Designing a minibinder against RecX

The target is the regulatory protein RecX from Aeromicrobium.

Target sequence: MSPEELTSFAKEIVVRKLSERAHSRSDLAQALAKKQVPEGVVEATLDKFEVAGLIDDEEFARSWVQARQRGKGLSSRALAMELRRKGVDDEISKEVLSEIDPEAEVQAAHRLVQTKLRSMARFDDTTKIRRLTGMLARKGYSPQMAFDVVRQELGAEAQALDSM

Starting binder sequence: DDDDEFRKELHEFRRQMLENFFESAKRYKKSGSGFSAKDFVKEFRKFFEREFKEFLEKLGKKGGNNKEVIEEVRKFRKRFLRVDWKYLLDN

Backbone model:
Amino acid sequence: MSPEELTSFAKEIVVRKLSERAHSRSDLAQALAKKQVPEGVVEATLDKFEVAGLIDDEEFARSWVQARQRGKGLSSRALAMELRRKGVDDEISKEVLSEIDPEAEVQAAHRLVQTKLRSMARFDDTTKIRRLTGMLARKGYSPQMAFDVVRQELGAEAQALDSM
Amino acid sequence: DDDDEFRKELHEFRRQMLENFFESAKRYKKSGSGFSAKDFVKEFRKFFEREFKEFLEKLGKKGGNNKEVIEEVRKFRKRFLRVDWKYLLDN
């Protein structure tokens, strides 16, 4: 292919990919590389889309974090790992994740535990603690935060029953 | 499921707008048009706003009117209009 034909081919792939869903720059670079597009053409093409604002890893990261935190209740640590898998630069990930209110993260852990507790009425406290802290660990919460949240929620459950 | 359907519809709308821009840009460049790149982009933005209004009406009829959905759609519009369409046309 001529240089002009390679450039046109790369542009068409990027447009098709961006039409399917949002992508990080790394995702698009990998897609072009799989189509045997030379690295120089890949970088020049993606630079044009990035200058124009159709590729914006910071905006991608913000949208991803917001959707994943709302839908899955993931911790900042788990979100950072997801963004790394998407090829988002660590500096961008740190900046985006620093915008998360620490209190909102703690409240998300409480909501996860509250929701799960509704289905655990027949379990003893030892089993509840083990399963709930395990759930929070899989969501990326530290062991200390997981234990503290679970203990607080179990205490609140007991207190609510007493005031009835 | 509702989030999946909403996401699919928003992605389809975005796809249609992107395809329109790039197809219209091809015709603009080939035609040797008498109006400027700035005017072309202005007309594209007008087209987007008309289509976006129609998209919002369809979303409302399907029950996509909760606060989170409306906010996500408004963020999409803001991001889409902030793209430097003229730069993309020229390069």

All structures and effects on binding described here come from prediction, and none from a laboratory measurement.

What happens with L18->A, in the binder's first helix? Computed binding goes down sharply. Binder L18 originally rests against target S19 and L54, and with alanine the complex can no longer be modelled with confidence. Leucine probably fills a space that a lone methyl group cannot. The starting sequence remains the working design.

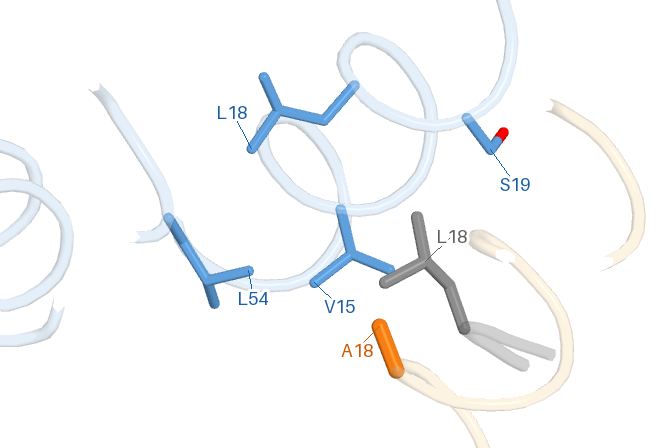
Binder change L18->A near target V15, L18, S19 and L54, with the old side chain gray, the new one orange and target residues blue. Each close-up shows one of several predicted models, with close polar atoms joined by dashes; the text counts only contacts that most of the models share.

How does a mutant fare with R27->A in the first helix and E68->H, K75->R and R79->H in the third? It is predicted to bind better and becomes the working design. Position 27 makes no consistent contact before or after. At 68, histidine replaces a salt bridge to target R70 with a hydrogen bond and packing.

Where K75 had no stable partner, R75 lies against target E59 and R62, forms a salt bridge with E59 and hydrogen bonds to Q66. H79 gives up the old arginine's salt bridge to E59, but packs against D56 and E59 and hydrogen bonds to the target backbone at G53. Arginine's broad charged tip can serve several polar partners, which may suit position 75, though the gain belongs to the four changes together.

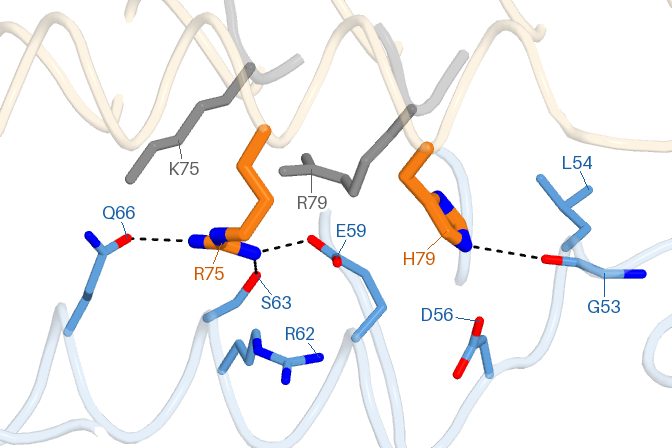
Binder changes R79->H and K75->R near target G53, D56, E59, R62 and Q66.

What about R7->L, H11->A, K61->S and E72->D together? The set is predicted to be neutral, and the working design stays. Leucine at 7 leans on target A67 as arginine did, so that contact seems to need no charge. A11 loses the histidine's faint contacts with target S19, E20 and R21, while position 61 stays out of the interface. E72 only grazed target Q66, whereas D72 hydrogen bonds to it and forms a salt bridge with R70, to no net benefit.

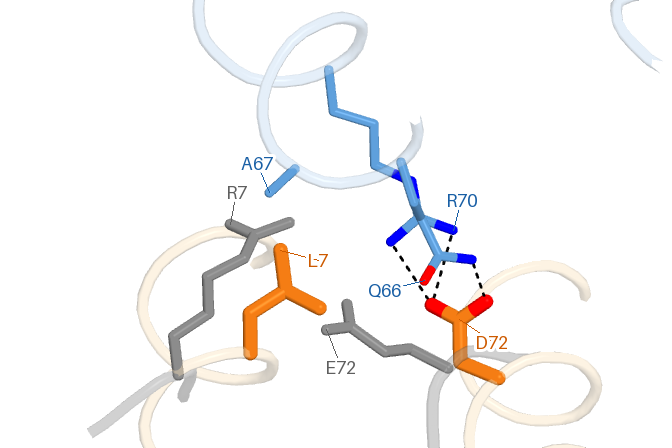
Binder changes E72->D and R7->L near target Q66, A67 and R70.

Does R15->K, in the first helix, make a difference? Computed binding is essentially unchanged, and arginine is kept. Both side chains lie against target S19, suggesting that either long, positively charged residue can do this job.

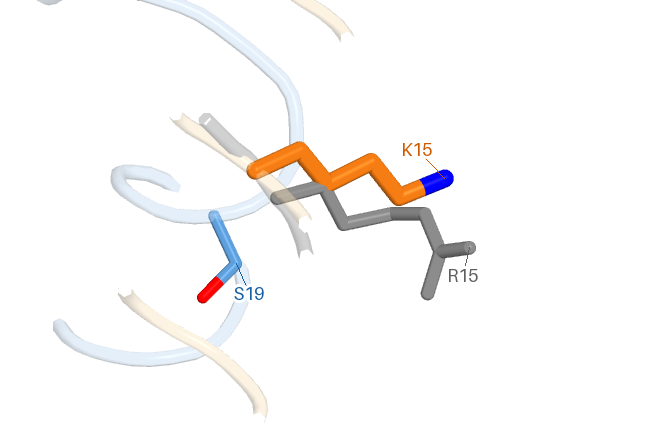
Binder change R15->K beside target S19.

And what does E72->D do by itself? The mutant ranks about level with the working design and is not adopted. In place of glutamate's light touch on target Q66, the shorter aspartate forms a salt bridge with R70. Binder K26 also pairs with target E12, but binder R75 stops packing against R62. The gains and the loss may cancel, or exposed charge pairs may be worth little when water competes for them.

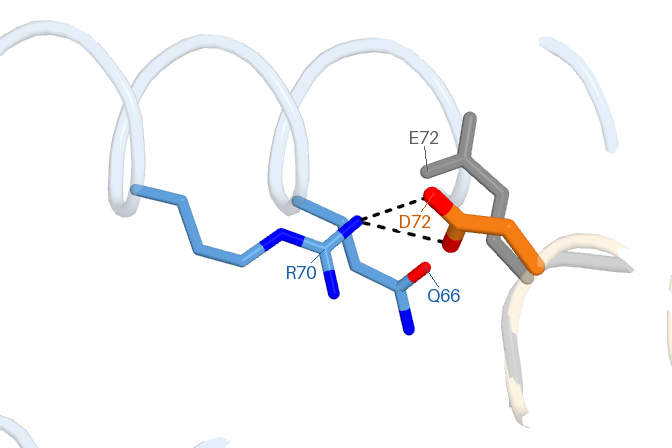
Binder change E72->D near target Q66 and R70.

Now consider W85->V, in the binder's fourth helix: what follows? It is predicted to impair binding severely and is dropped. The tryptophan only brushes target L54, yet the valine mutant yields no reliable bound structure. So slight a contact does not explain the loss. Perhaps the large ring supports the binder's own fold, holding its neighbours in place.

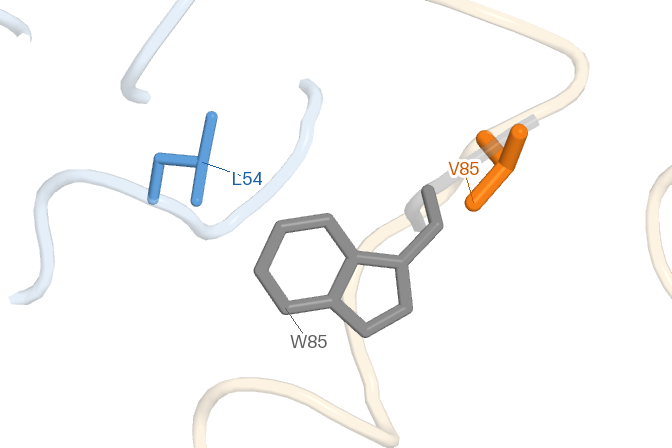
Binder change W85->V near target L54.

What is the effect of F80->M, in the third helix? Computed binding goes up, and this mutant becomes the working design. Phenylalanine had no lasting contact with the target, while methionine just reaches target L54. Elsewhere, binder H68 gains a backbone hydrogen bond to target Q66 and binder R82 a salt bridge to E59, although H79 no longer packs against D56. The flexible methionine may let the helix settle more favorably, since its own contact is so small.

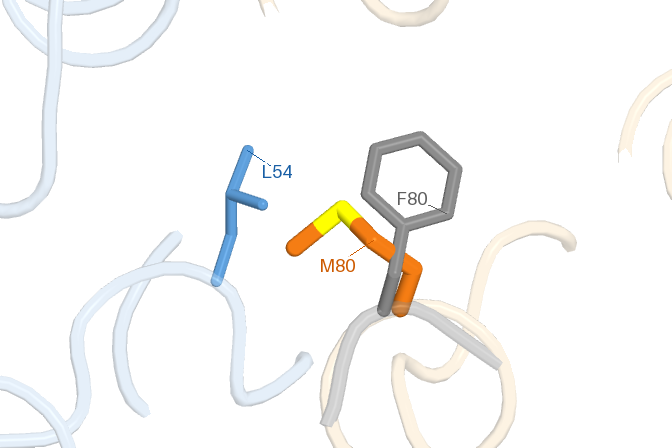
Binder change F80->M near target L54.

How does D90->L, near the binder's C-terminus, turn out? It is predicted to be neutral, so aspartate stays. Neither residue engages the target, and leucine apparently has nothing there to bury itself against. The hydrogen bond from binder H68 to target R70 disappears without an evident cost.

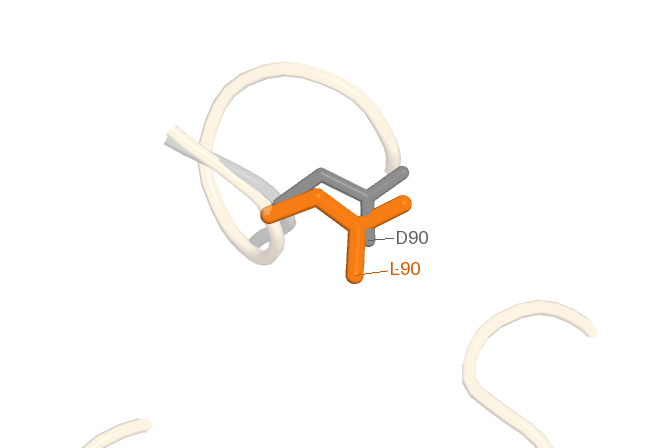
Binder change D90->L, with no target residue close enough to be drawn.

Where does a mutant with R7->L, E19->L, H68->Y and W85->I land? It ranks far worse, and none of it is kept. Position 7 loses target A67, and the light contact at 19 moves from target S19 to V15. Y68 packs against target Q66 and R70 but lacks the histidine's hydrogen bonds to them, and I85 loses touch with L54. Binder R14 and R15 also lose their hydrogen bonds to the target backbone. Given the earlier valine result, removing W85 is a reasonable suspect, but it is not isolated here.

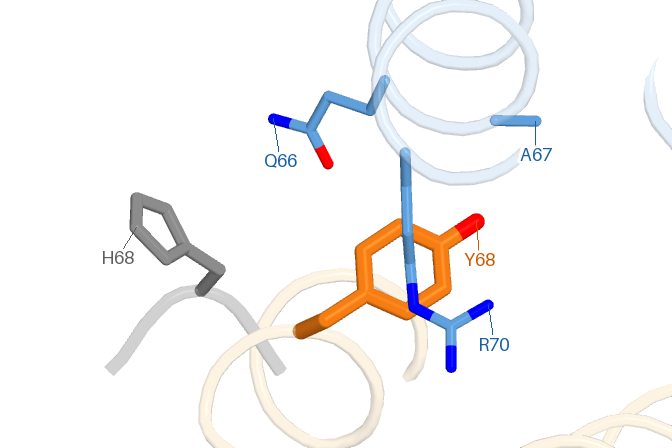
Binder change H68->Y near target Q66, A67 and R70.

What comes of E19->Y, R75->G, R82->V and N91->D? This mutant is predicted to bind much worse and is set aside. Positions 19 and 91 keep their marginal contacts with target S19 and K48. G75 loses arginine's interactions with target E59, R62 and Q66, and V82 trades a salt bridge to E59 for a glancing contact with A52. Leaving E59 without its positive partners is a plausible cause, and glycine may also loosen the helix.

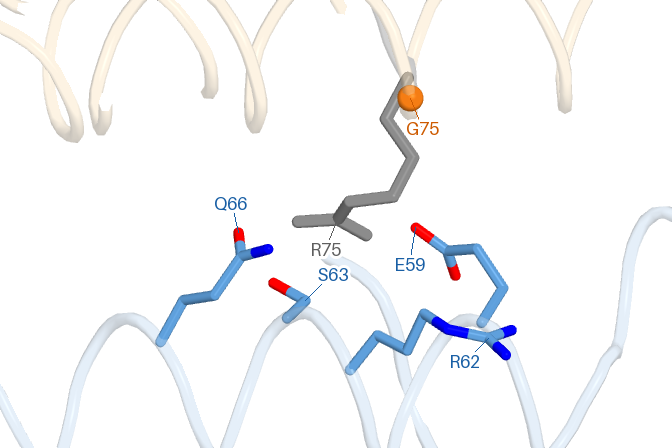
Binder change R75->G near target E59, R62, S63 and Q66.

How do R14->N, L18->I, E19->K and R75->A act together? They are predicted to be strongly deleterious, and the working design stands. N14 keeps the hydrogen bond to the backbone of target L18 but loses the packing against R21. Binder I18 shifts from target S19 to target L18, and K19 only skims S19, as glutamate did. A75 no longer reaches target E59, R62 or Q66. Backbone hydrogen bonds from binder R15 and H68 go too, so the damage may be shared between the first and third helices.

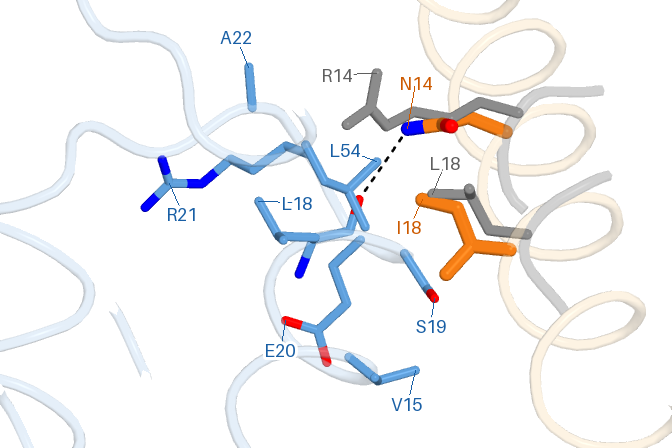
Binder changes L18->I and R14->N near target V15, L18, S19, R21 and L54.

What if the changes are R14->L, F22->N, E72->I and Y87->E? Computed binding falls a long way, and the mutant is discarded. With no trustworthy complex, only the old contacts can guide us. Binder F22 sat against target V15, F49 and L54, and Y87 against K48, V51 and A52, mostly nonpolar surfaces that asparagine and glutamate would probably cover poorly. The residues that met target L18 and R21 (binder R14) and Q66 (binder E72) are replaced as well, so no single change can be blamed.

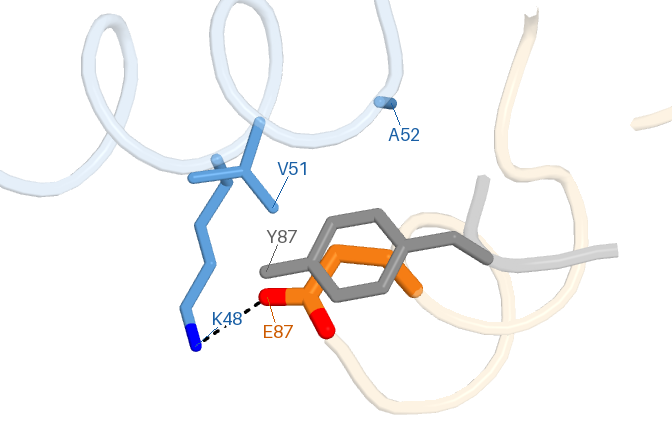
Binder change Y87->E near target K48, V51 and A52.

What should we expect from R14->A, E72->S, R75->K and N91->D? The combination is predicted to impair binding greatly and is not carried forward. Again the binder cannot be placed with confidence. Alanine lacks the reach that took R14 to target L18 and R21, serine shortens the residue that rested on Q66, and N91 was only in passing contact with K48. Lysine preserves the charge at 75, but it made no consistent contact in the starting design and may be unable to span target E59, R62 and Q66.

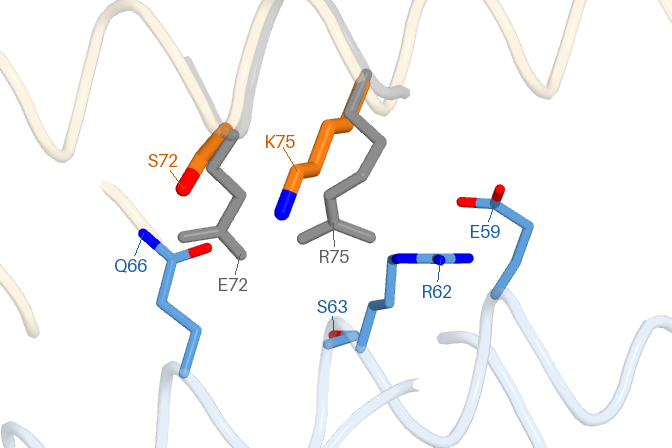
Binder changes R75->K and E72->S near target E59, R62, S63 and Q66, with the mutant laid onto the working design's pose.

How does a mutant carrying E72->S, R75->G, H79->I and L88->M compare? It ranks well below the working design, which is retained. M88 covers target F49, A52 and L54 just as leucine did. Along the third helix, however, S72 only grazes target Q66, G75 loses its partners, and I79 still packs against E59 but has no side-chain donor for the G53 backbone. The loss of these polar contacts is the likelier explanation, and closer packing of binder W85 on target L54 does not make up for it.

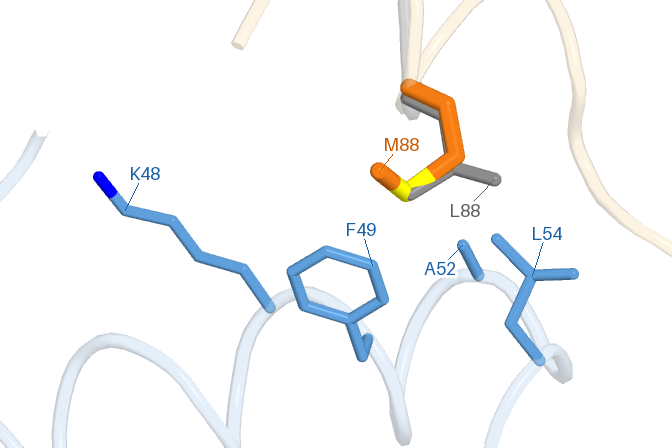
Binder change L88->M near target K48, F49, A52 and L54.

What results from L18->Y, E72->R, M80->E and R82->M? Predicted binding is far weaker, and the changes are left behind. Binder Y18 touches more than leucine did, reaching target L18 and L54 as well as S19. R72 retains only slight contact with target Q66, E80 puts a charge where methionine brushed the nonpolar L54, and M82 loses the salt bridge to E59, barely reaching A52. Those charge changes may outweigh the wider packing, or tyrosine may itself fit badly.

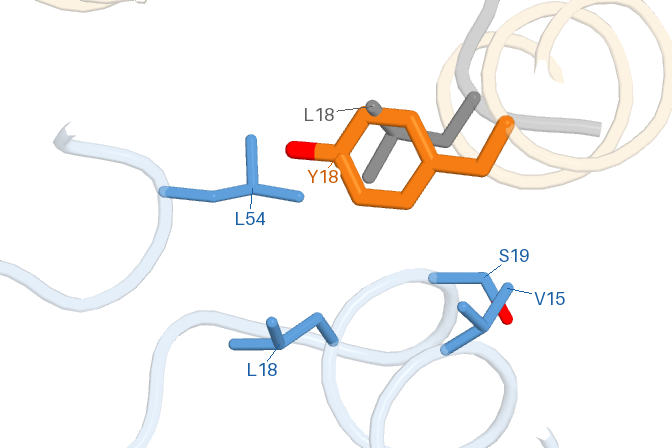
Binder change L18->Y near target V15, L18, S19 and L54.

The best design overall carries R27->A, E68->H, K75->R, R79->H and F80->M. It ranks far better than the start, and its interface is predicted with confidence.

Final binder sequence: DDDDEFRKELHEFRRQMLENFFESAKAYKKSGSGFSAKDFVKEFRKFFEREFKEFLEKLGKKGGNNKHVIEEVRRFRKHMLRVDWKYLLDN

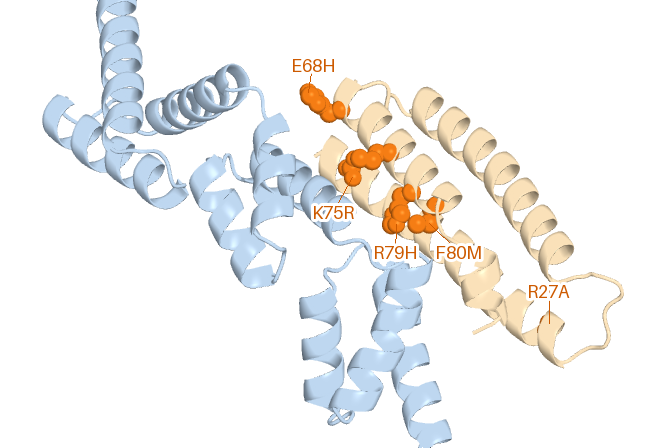
The final complex, with the target pale blue, the binder pale orange and side chains that differ from the start shown as orange spheres.

So what does RecX want from a binder? The predictions favor nonpolar cover for target V15, F49, V51, A52 and L54, supplied by binder F22, V83, Y87 and L88, with leucine at 18 against target S19. Single changes support keeping L18 and W85 and choosing methionine over phenylalanine at 80. Binder R14, R15 and D84 hydrogen bond to the target backbone at L18, S19 and A52, and lysine is tolerated at 15.

On the polar side, the predictions favor arginines at binder 75 and 82 facing target E59, and histidines at 68 and 79 to hydrogen bond with Q66, R70 and G53, though this evidence comes from combined changes. They argue against shrinking L18 or W85 and, less directly, against replacing R14 or R75 or making F22 and Y87 small or charged. An extra salt bridge from position 72 or a leucine at 90 brings no computed gain.